# Designing a minibinder against a DUF2493 domain-containing protein

Our target is a bacterial DUF2493 domain-containing protein.

Target sequence: MTETRRGGDGGGIRVAAVGHRDSADDGLAAAVRRVLATILGPDVDAQDVPHAVRGIIISSLAEGADRLLAREGLALPGVELHAVLPLPPADYCLDFATEASRVEFDTLLARAASVEVLAAPGSRNAAYANAGRKLVDRCDIVVAIWDGKPARGAGGTADVVAYARERGRPLCWIHSEDPARVVRERLDAETR

Starting binder: MTILRFPASQPEKARAELRKLAKEAGPSVEIAPEMFDELEKLAEKYGGRFEFDPEDGSLTWIRP

A model of the two together, with the target as the first chain:
């Protein structure tokens, strides 16, 4: 007997969480919390909806904004974390700057409802790009912490945002250097 | 597409089966050995199950 629910198909809203690796989290945490609560939080007007899985953060858990988004998402009731990793964890950890960063990564993996390791393409840049596309292809909305500037080279948040725009995904991004500035693109409020 | 599912209650058996499936899938599907080792650590600690997607070669551990 197979259960066809649970996981991505019928569970709450899927948020692809991306952002700059070096983003500070002073005012960003408050802005992230507000944005995620709007998307994933309980709707006080929704009355008595049972609190099953209301939302899913899908993330590669890179340093900086990815982990901030994951932590703030997990603080909301009924939100799960599903990790989508571009490389096996030990190999991926080679790109993290400090042992403390590796410990934070391991702690978040221990909280995840699932951990997926993608088949690696030939280069690390290709692996990172592949993971970013998978997040976008699987999500209902992209939430990004981003400086609003186009990519200066391969990979990164700007490439994921560009792909999200190309695929017509709803996008909400918080300016990495001005957390009061939140930009919303193609959100469902006007398309429902 | 056919997702292959394995319980994590016997992690040595699950690892052997995944390696066998990766070899049988041929050169177009390759699972890096470290994928098994790292996800097996989670399965040993928390239980759960594995899912393998033969179309893209991804391996997923899922919490019980």
């Amino acid at each position: 007997m197979t259960e066809t629910r649970r996981g991505g198909d019928g569970g709450g809203i899927r948020v692809a969480a991306v952002g700059h690796r070096d983003s500070a989290d002073d005012g960003l945490a408050a802005a992230v919390r507000r944005v995620l609560a709007t998307i994933l939080g309980p709707d006080v007007d929704a009355q008595d909806v049972p609190h099953a899985v209301r939302g899913i953060i899908i993330s590669s858990l890179a340093e900086g904004a990815d982990r901030l988004l994951a932590r703030e998402g997990l603080a909301l009731p009924g939100v799960e974390l599903h990790a989508v990793l571009p490389l096996p964890p030990a190999d991926y950890c080679l790109d993290f700057a400090t042992e403390a960063s590796r410990v934070e990564f391991d702690t978040l993996l221990a909280r995840a409802a699932s951990v997926e390791v993608l088949a690696a393409p030939g280069s690390r840049n290709a692996a990172y790009a592949n993971a970013g596309r998978k997040l976008v292809d699987r999500c209902d909305i992209v939430v990004a912490i981003w400086d609003g500037k186009p990519a200066r080279g391969a990979g990164g948040t700007a490439d994921v945002v560009a792909y999200a725009r190309e695929r017509g995904r709803p996008l909400c991004w918080i300016h990495s250097e001005d957390p009061a500035r939140v930009v919303r693109e193609r959100l469902d409020a006007e398309t429902r | 597409m056919t997702i292959l599912r394995f319980p994590a209650s016997q992690p040595e058996k699950a690892r052997a089966e995944l390696r066998k499936l990766a070899k049988e899938a041929g050169p177009s599907v390759e699972i890096a050995p470290e994928m098994f080792d790292e996800l097996e650590k989670l399965a040993e600690k928390y239980g759960g199950r594995f899912e393998f997607d033969p179309e893209d070669g991804s391996l997923t551990w899922i919490r019980p």

Every structure and binding outcome here is a computed prediction, and none has been measured.

## Step 1: T60Y and R63F

For the T60Y, R63F variant, we'd expect far weaker binding than for the starting design, our reference. In the reference, binder T60 rests against target E116, while binder R63 hydrogen-bonds to the backbone of target A110, A112 and A113. The variant has no reliable docked position. Aromatic rings may crowd this end of the binder's third strand, but we can't tell which mutation matters.

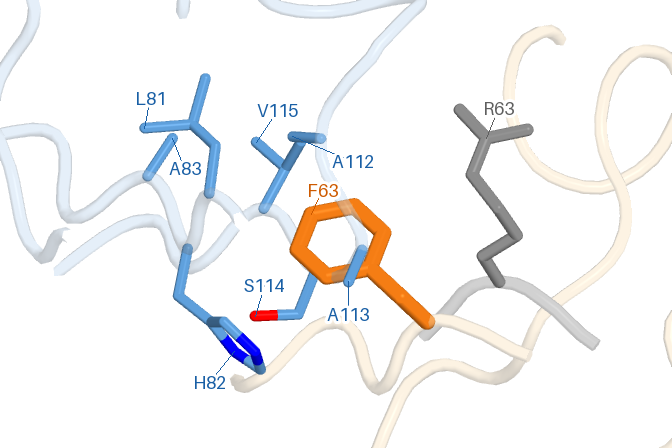
R63F, laid onto the earlier pose near target A112, A113 and S114, with the old side chain gray, the new one orange and target residues blue. Only one of the repeated predictions is pictured each time, with dashes for its possible hydrogen bonds; the description keeps to bonds found in a majority of the models.

## Step 2: E17A and L59I

Think of E17A with L59I as a predicted upgrade. Binder position 17, in the first helix, makes no lasting target contact either way. Position 59 keeps its backbone hydrogen bond to target V117, and binder D56 gains a salt bridge to target R138. Isoleucine suits strands and alanine suits helices, so either might steady the fold. This becomes the reference.

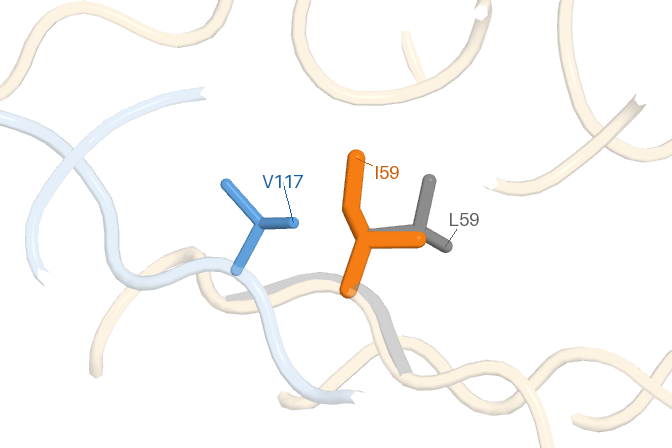
L59I beside target V117.

## Step 3: E38Y and L42F

With E38Y and L42F, the binder is predicted to hold the target about as firmly. Both sit in its second helix. Y38 keeps the contact with target P89 and adds L109, while F42 trades target V115 for L109. The gains may simply offset the loss, and we keep the reference.

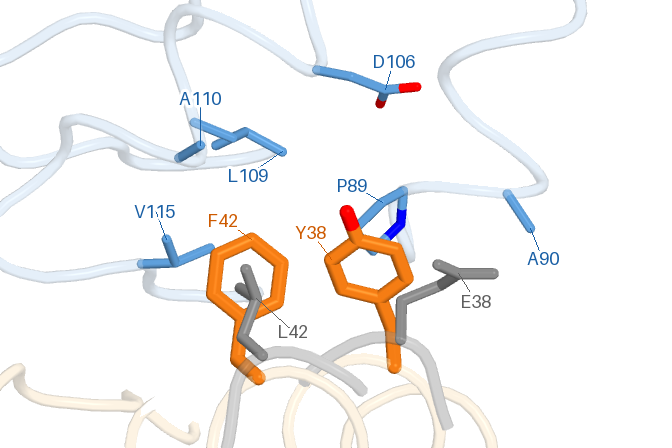
E38Y and L42F near target P89, L109 and V115.

## Step 4: S58K and I62H

If I had to sum up the prediction for S58K with I62H, it'd be much worse. Binder S58 hydrogen-bonds to target E116 and lies against L118, whereas binder I62 only grazes target A113 and S114. You might expect lysine to suit a nearby glutamate, yet no convincing complex emerges. Perhaps the small serine fits where lysine cannot, though the histidine could also be responsible.

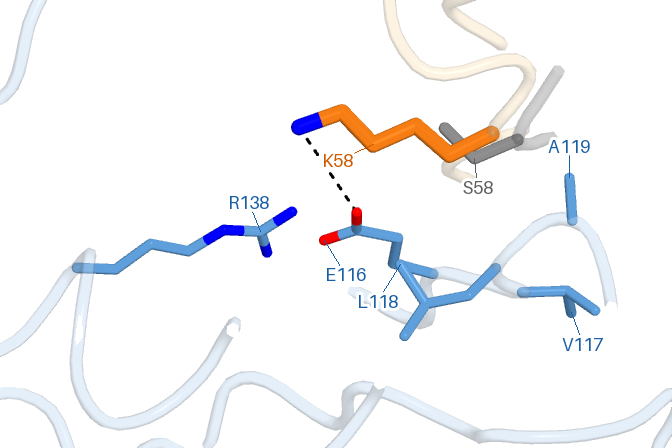
S58K near target E116 and L118.

## Step 5: M35Y and E38K

We'd expect the M35Y, E38K variant to bind more weakly than the reference. In the binder's second helix, M35 covers target V117 and A119; tyrosine keeps V117 but swaps A119 for P88. K38 stays against target P89 and forms a salt bridge with D106, while binder L42 slips from target V115 to A110. The new charge pair apparently doesn't pay for the rearranged hydrophobic packing.

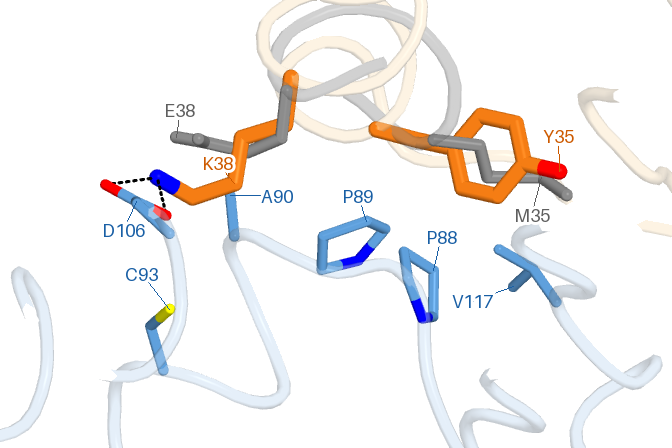
M35Y and E38K near target P88, D106 and V117, with the old binder laid onto the new pose.

## Step 6: A8P and I62V

Think of A8P with I62V as a downgrade in predicted binding. Binder position 8 lies in a loop with no steady hold on the target, and V62 brushes target A113 and S114 just as isoleucine does. The contacts don't explain this one.

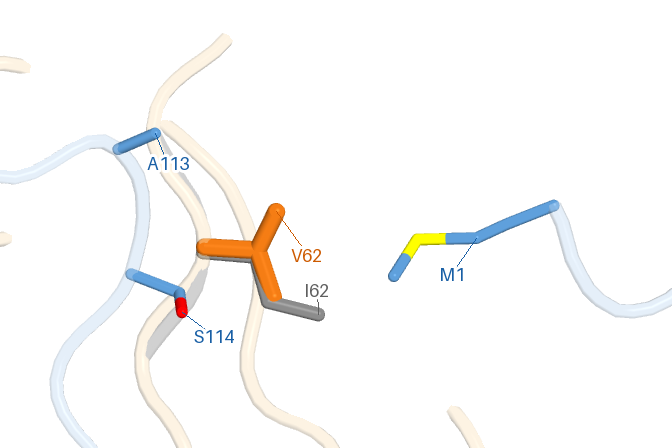
I62V near target A113 and S114.

## Step 7: L42E and R63M

With L42E and R63M, the modelled binder holds the target far less firmly. We get no trustworthy pose to inspect. Binder L42 normally leans on target V115, where a charged glutamate would plausibly be costly to bury. Methionine also lacks the arginine's side-chain hydrogen-bond donors, so either mutation could contribute.

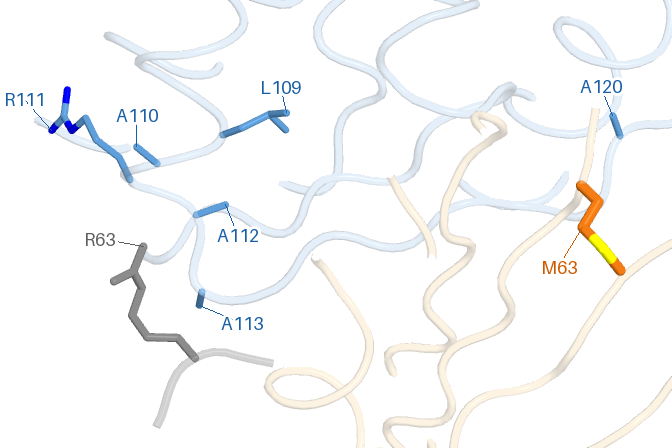
R63M, laid onto the earlier pose near target A110, A112 and A113.

## Step 8: M35I and W61M

If I had to sum up M35I with W61M, the forecast would be much worse. Binder M35 covers target V117 and A119, and binder W61 both lies against target V115 and hydrogen-bonds to it through the backbone. The variant finds no dependable placement. Tryptophan's broad ring may supply packing that methionine can't, although this pair doesn't isolate it.

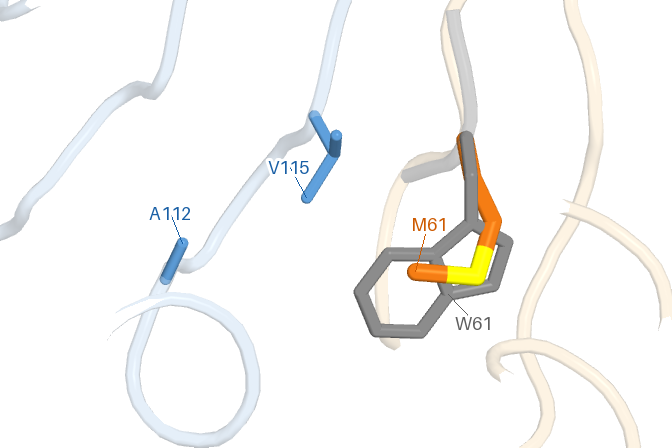
W61M near target A112 and V115.

## Step 9: E30K and F52L

For the E30K, F52L variant, we'd expect stronger binding than the reference's. In a binder loop, E30 only skims target A119 and A120, whereas K30 makes a backbone hydrogen bond with A120. Position 52, in the second strand, has no steady target contact. The new bond doesn't use the lysine side chain, so either mutation might help by settling the binder's shape. This is our new reference.

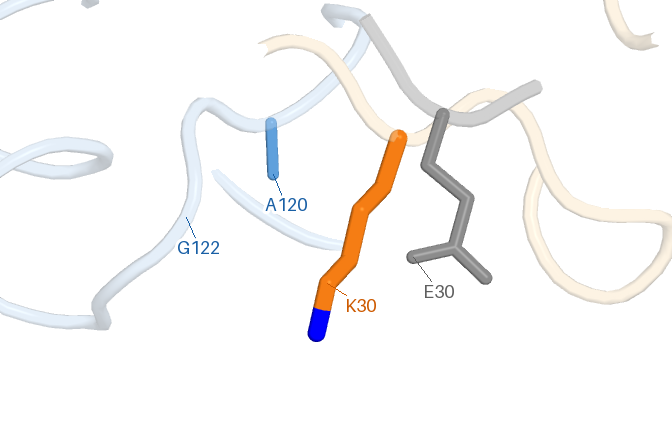
E30K near target A120 and G122.

## Step 10: E34Q and M35I

Think of E34Q with M35I as a predicted downgrade. Binder E34 rests on target P88, and glutamine gives that up. I35 touches target P88 and V117 but loses A119, suggesting that a shorter, branched side chain lacks methionine's reach. Binder E38 gains a hydrogen bond to the backbone of target A90, apparently without making up the difference.

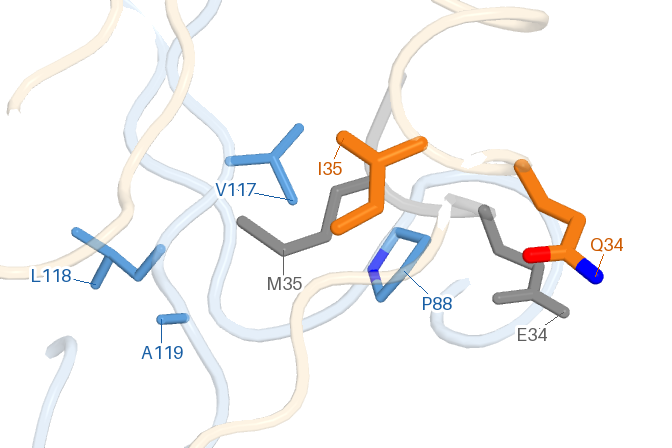
M35I and E34Q near target P88, V117 and A119.

## Step 11: K30R and I62V

With K30R and I62V, the binder is predicted to grip just about as firmly. R30 keeps the backbone bond to target A120, and V62 still skims target A113 and S114. The reference stands. Since I62V seems tolerated here, A8P becomes the likelier cause of the loss in step 6.

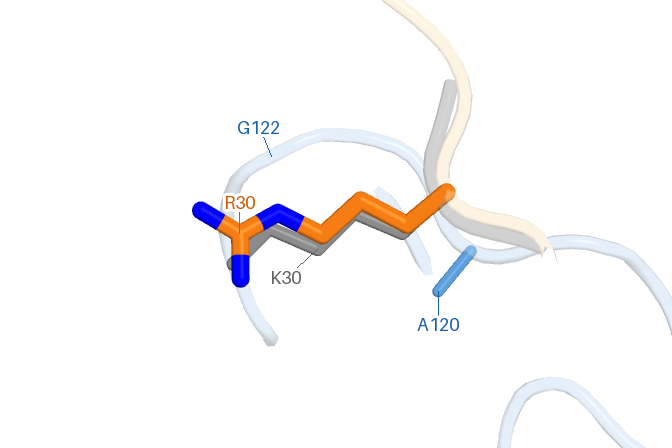
K30R near target A120 and G122.

## Step 12: E34S and R63L

If I had to sum up the computed effect of E34S with R63L, it'd be much worse. The variant can't be placed on the target with confidence. Serine may be too short to reach target P88, and leucine's side chain cannot hydrogen-bond to the backbone of target A110 and A112. Again, we can't separate the two mutations.

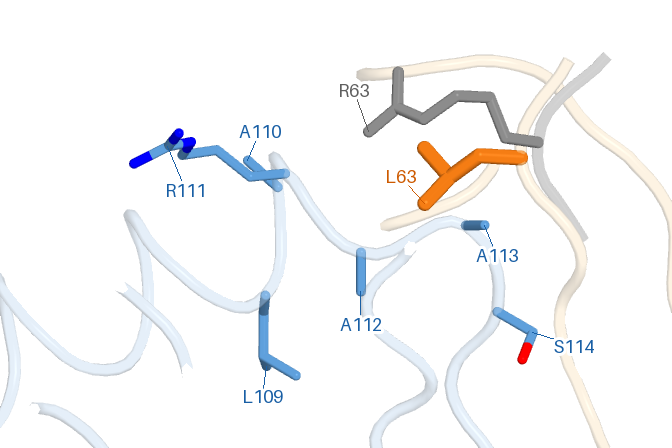
R63L near target A110, A112 and A113.

## Step 13: A25R and A32T

We'd expect the A25R, A32T variant to bind more strongly than the reference. Binder position 25, in the first helix, makes no persistent target contact before or after. In the following loop, T32 now brushes target P88, which alanine doesn't. That light touch hardly explains the gain, but we carry both mutations forward as the reference.

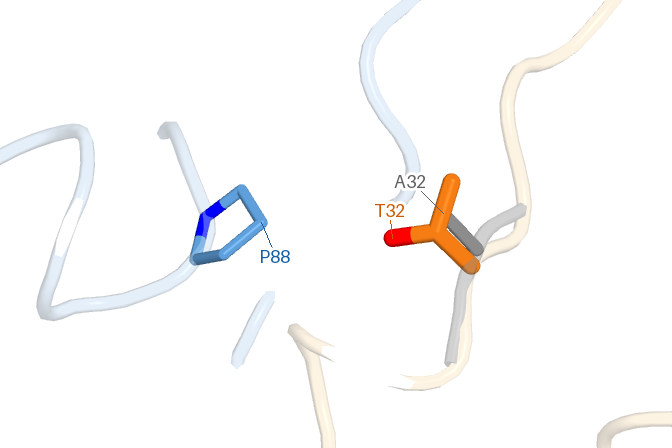
A32T beside target P88.

## Step 14: K30R and R63A

Think of K30R with R63A as neutral for predicted binding. R30 again keeps its bond to target A120. Binder A63 loses the hydrogen bonds to target A110 and A112 but still nestles against A113 and bonds to its backbone, while binder T60 gains contact with target V115.

So the arginine looks dispensable here. The earlier losses with phenylalanine, methionine and leucine may reflect hydrophobic bulk, or their partner mutations. We keep the reference.

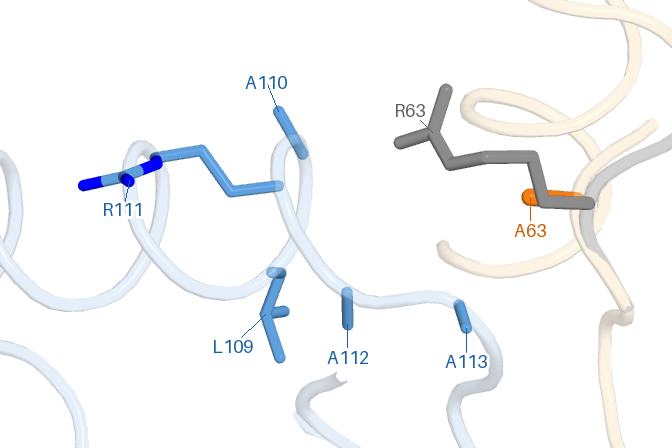
R63A near target A110, A112 and A113.

## Step 15: L39F and T60A

With L39F and T60A, the predicted hold on the target is far looser. Binder F39 still covers target V115 and V117, and A60 keeps target E116 while adding R6, but the whole pose shifts. Binder V29 leaves target A119, E34 leaves target P88, and K30 loses its backbone pairing with target A120.

Binder S28 takes over that pairing, K30 bonds to A120 differently, and binder I31 reaches P88. A larger ring may wedge the helix out of place, or alanine may weaken the strand.

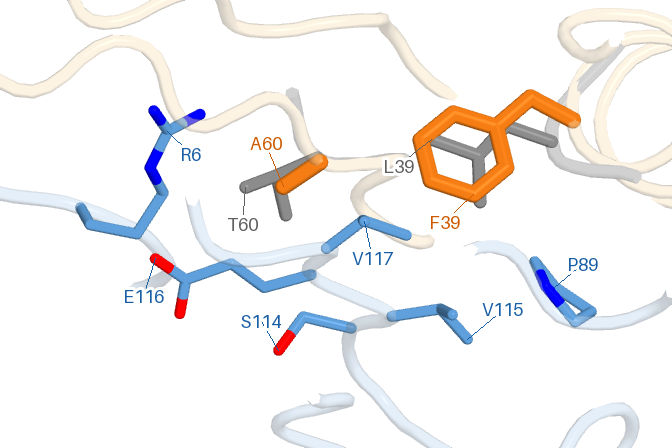
L39F and T60A near target V115, E116 and V117.

## Step 16: T32M and L42Y

If I had to sum up the outlook for T32M with L42Y, it'd be much worse in the model. Binder M32 loses the light touch on target P88, and Y42 moves from target V115 to L109. Binder V29 and Y46 also let go of target A119 and A110, respectively. Phenylalanine makes the same move in step 3 at no net cost, so ring size alone is an unlikely explanation; the hydroxyl or T32M may matter.

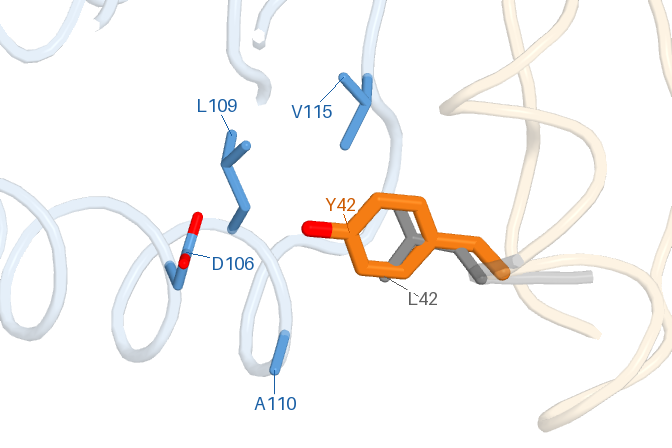
L42Y near target L109, A110 and V115.

## Step 17: M35V and T60N

For the M35V, T60N variant, we'd expect far weaker binding than the reference's. Binder V35 touches target P88 but abandons V117 and A119. N60 adds a hydrogen bond to the backbone of target E116, and binder I31 reaches V117. However, binder V29, K30 and E34 lose their holds on target A119, A120 and P88. Valine may be too short, and asparagine generally suits strands less well than threonine.

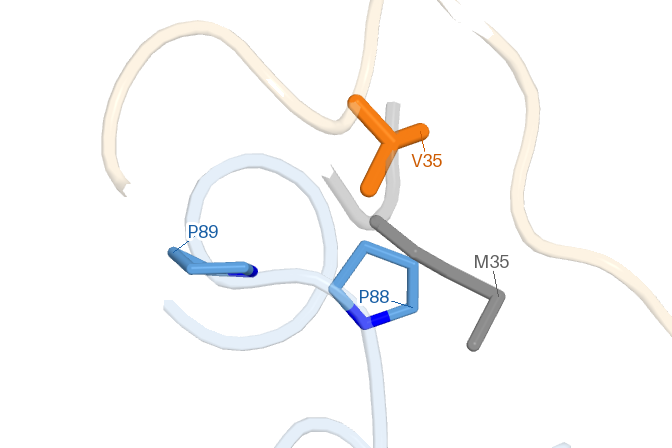
M35V near target P88 and P89, with the old binder laid onto the new pose.

## Step 18: K30E and I59L

Think of K30E with I59L as a predicted downgrade. Both restore the binder's starting residues, yet the backbone bonds to target A120 and V117 survive, so the A120 bond doesn't require lysine. The contacts leave the loss unexplained, though it suggests that K30, I59 or both contribute something.

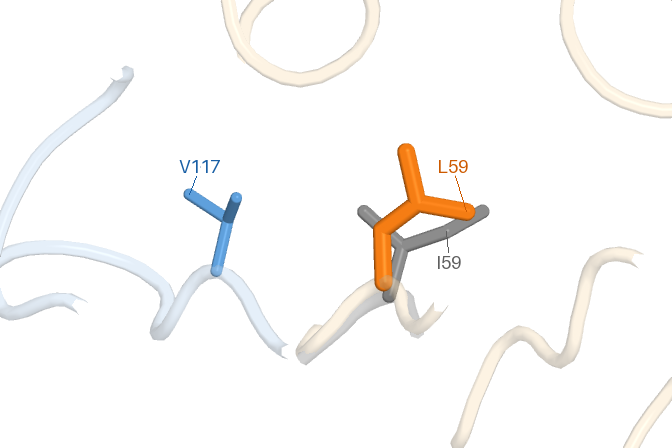
I59L beside target V117.

## The resulting design

The best design is the reference from step 13, carrying E17A, A25R, E30K, A32T, F52L and L59I. Its modelled interface is confident, and its predicted binding is far better than the starting design's.

Final binder: MTILRFPASQPEKARAALRKLAKERGPSVKITPEMFDELEKLAEKYGGRFELDPEDGSITWIRP

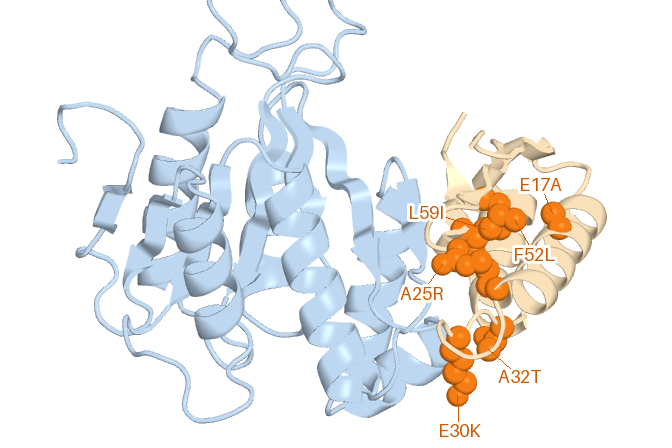
The whole final complex, with the target pale blue, the binder pale orange and side chains that differ from the start as orange spheres.

## What this target wants

The predictions favor a binder strand paired with the target's exposed strand, with binder I59 and W61 bonding to the backbone of target V117 and V115. Alongside, they favor small, polar S58 and T60 against target E116, and the large ring of W61 on V115. Binder positions 30 and 63 extend the backbone bonding to target A120 and A113. Lysine or arginine suits position 30, and arginine or alanine suits 63.

The binder's second helix supplies the hydrophobic cover: long, flexible M35 over target V117 and A119, L39 over V115 and V117, L42 on V115, and Y46 on A110. Binder E34 and E38 rest on target P88 and P89, and loop residue V29 on target A119.

Because mutations come in pairs, the warnings are tentative. The predictions disfavor replacing M35, T60 or W61 with the residues tried, shortening or neutralizing E34, enlarging S58 or L39, putting glutamate or tyrosine at 42, and placing bulky hydrophobic residues at 63. Above all, they favor preserving the strand pairing and its neighboring packing over adding a salt bridge or hydrogen bond at their expense.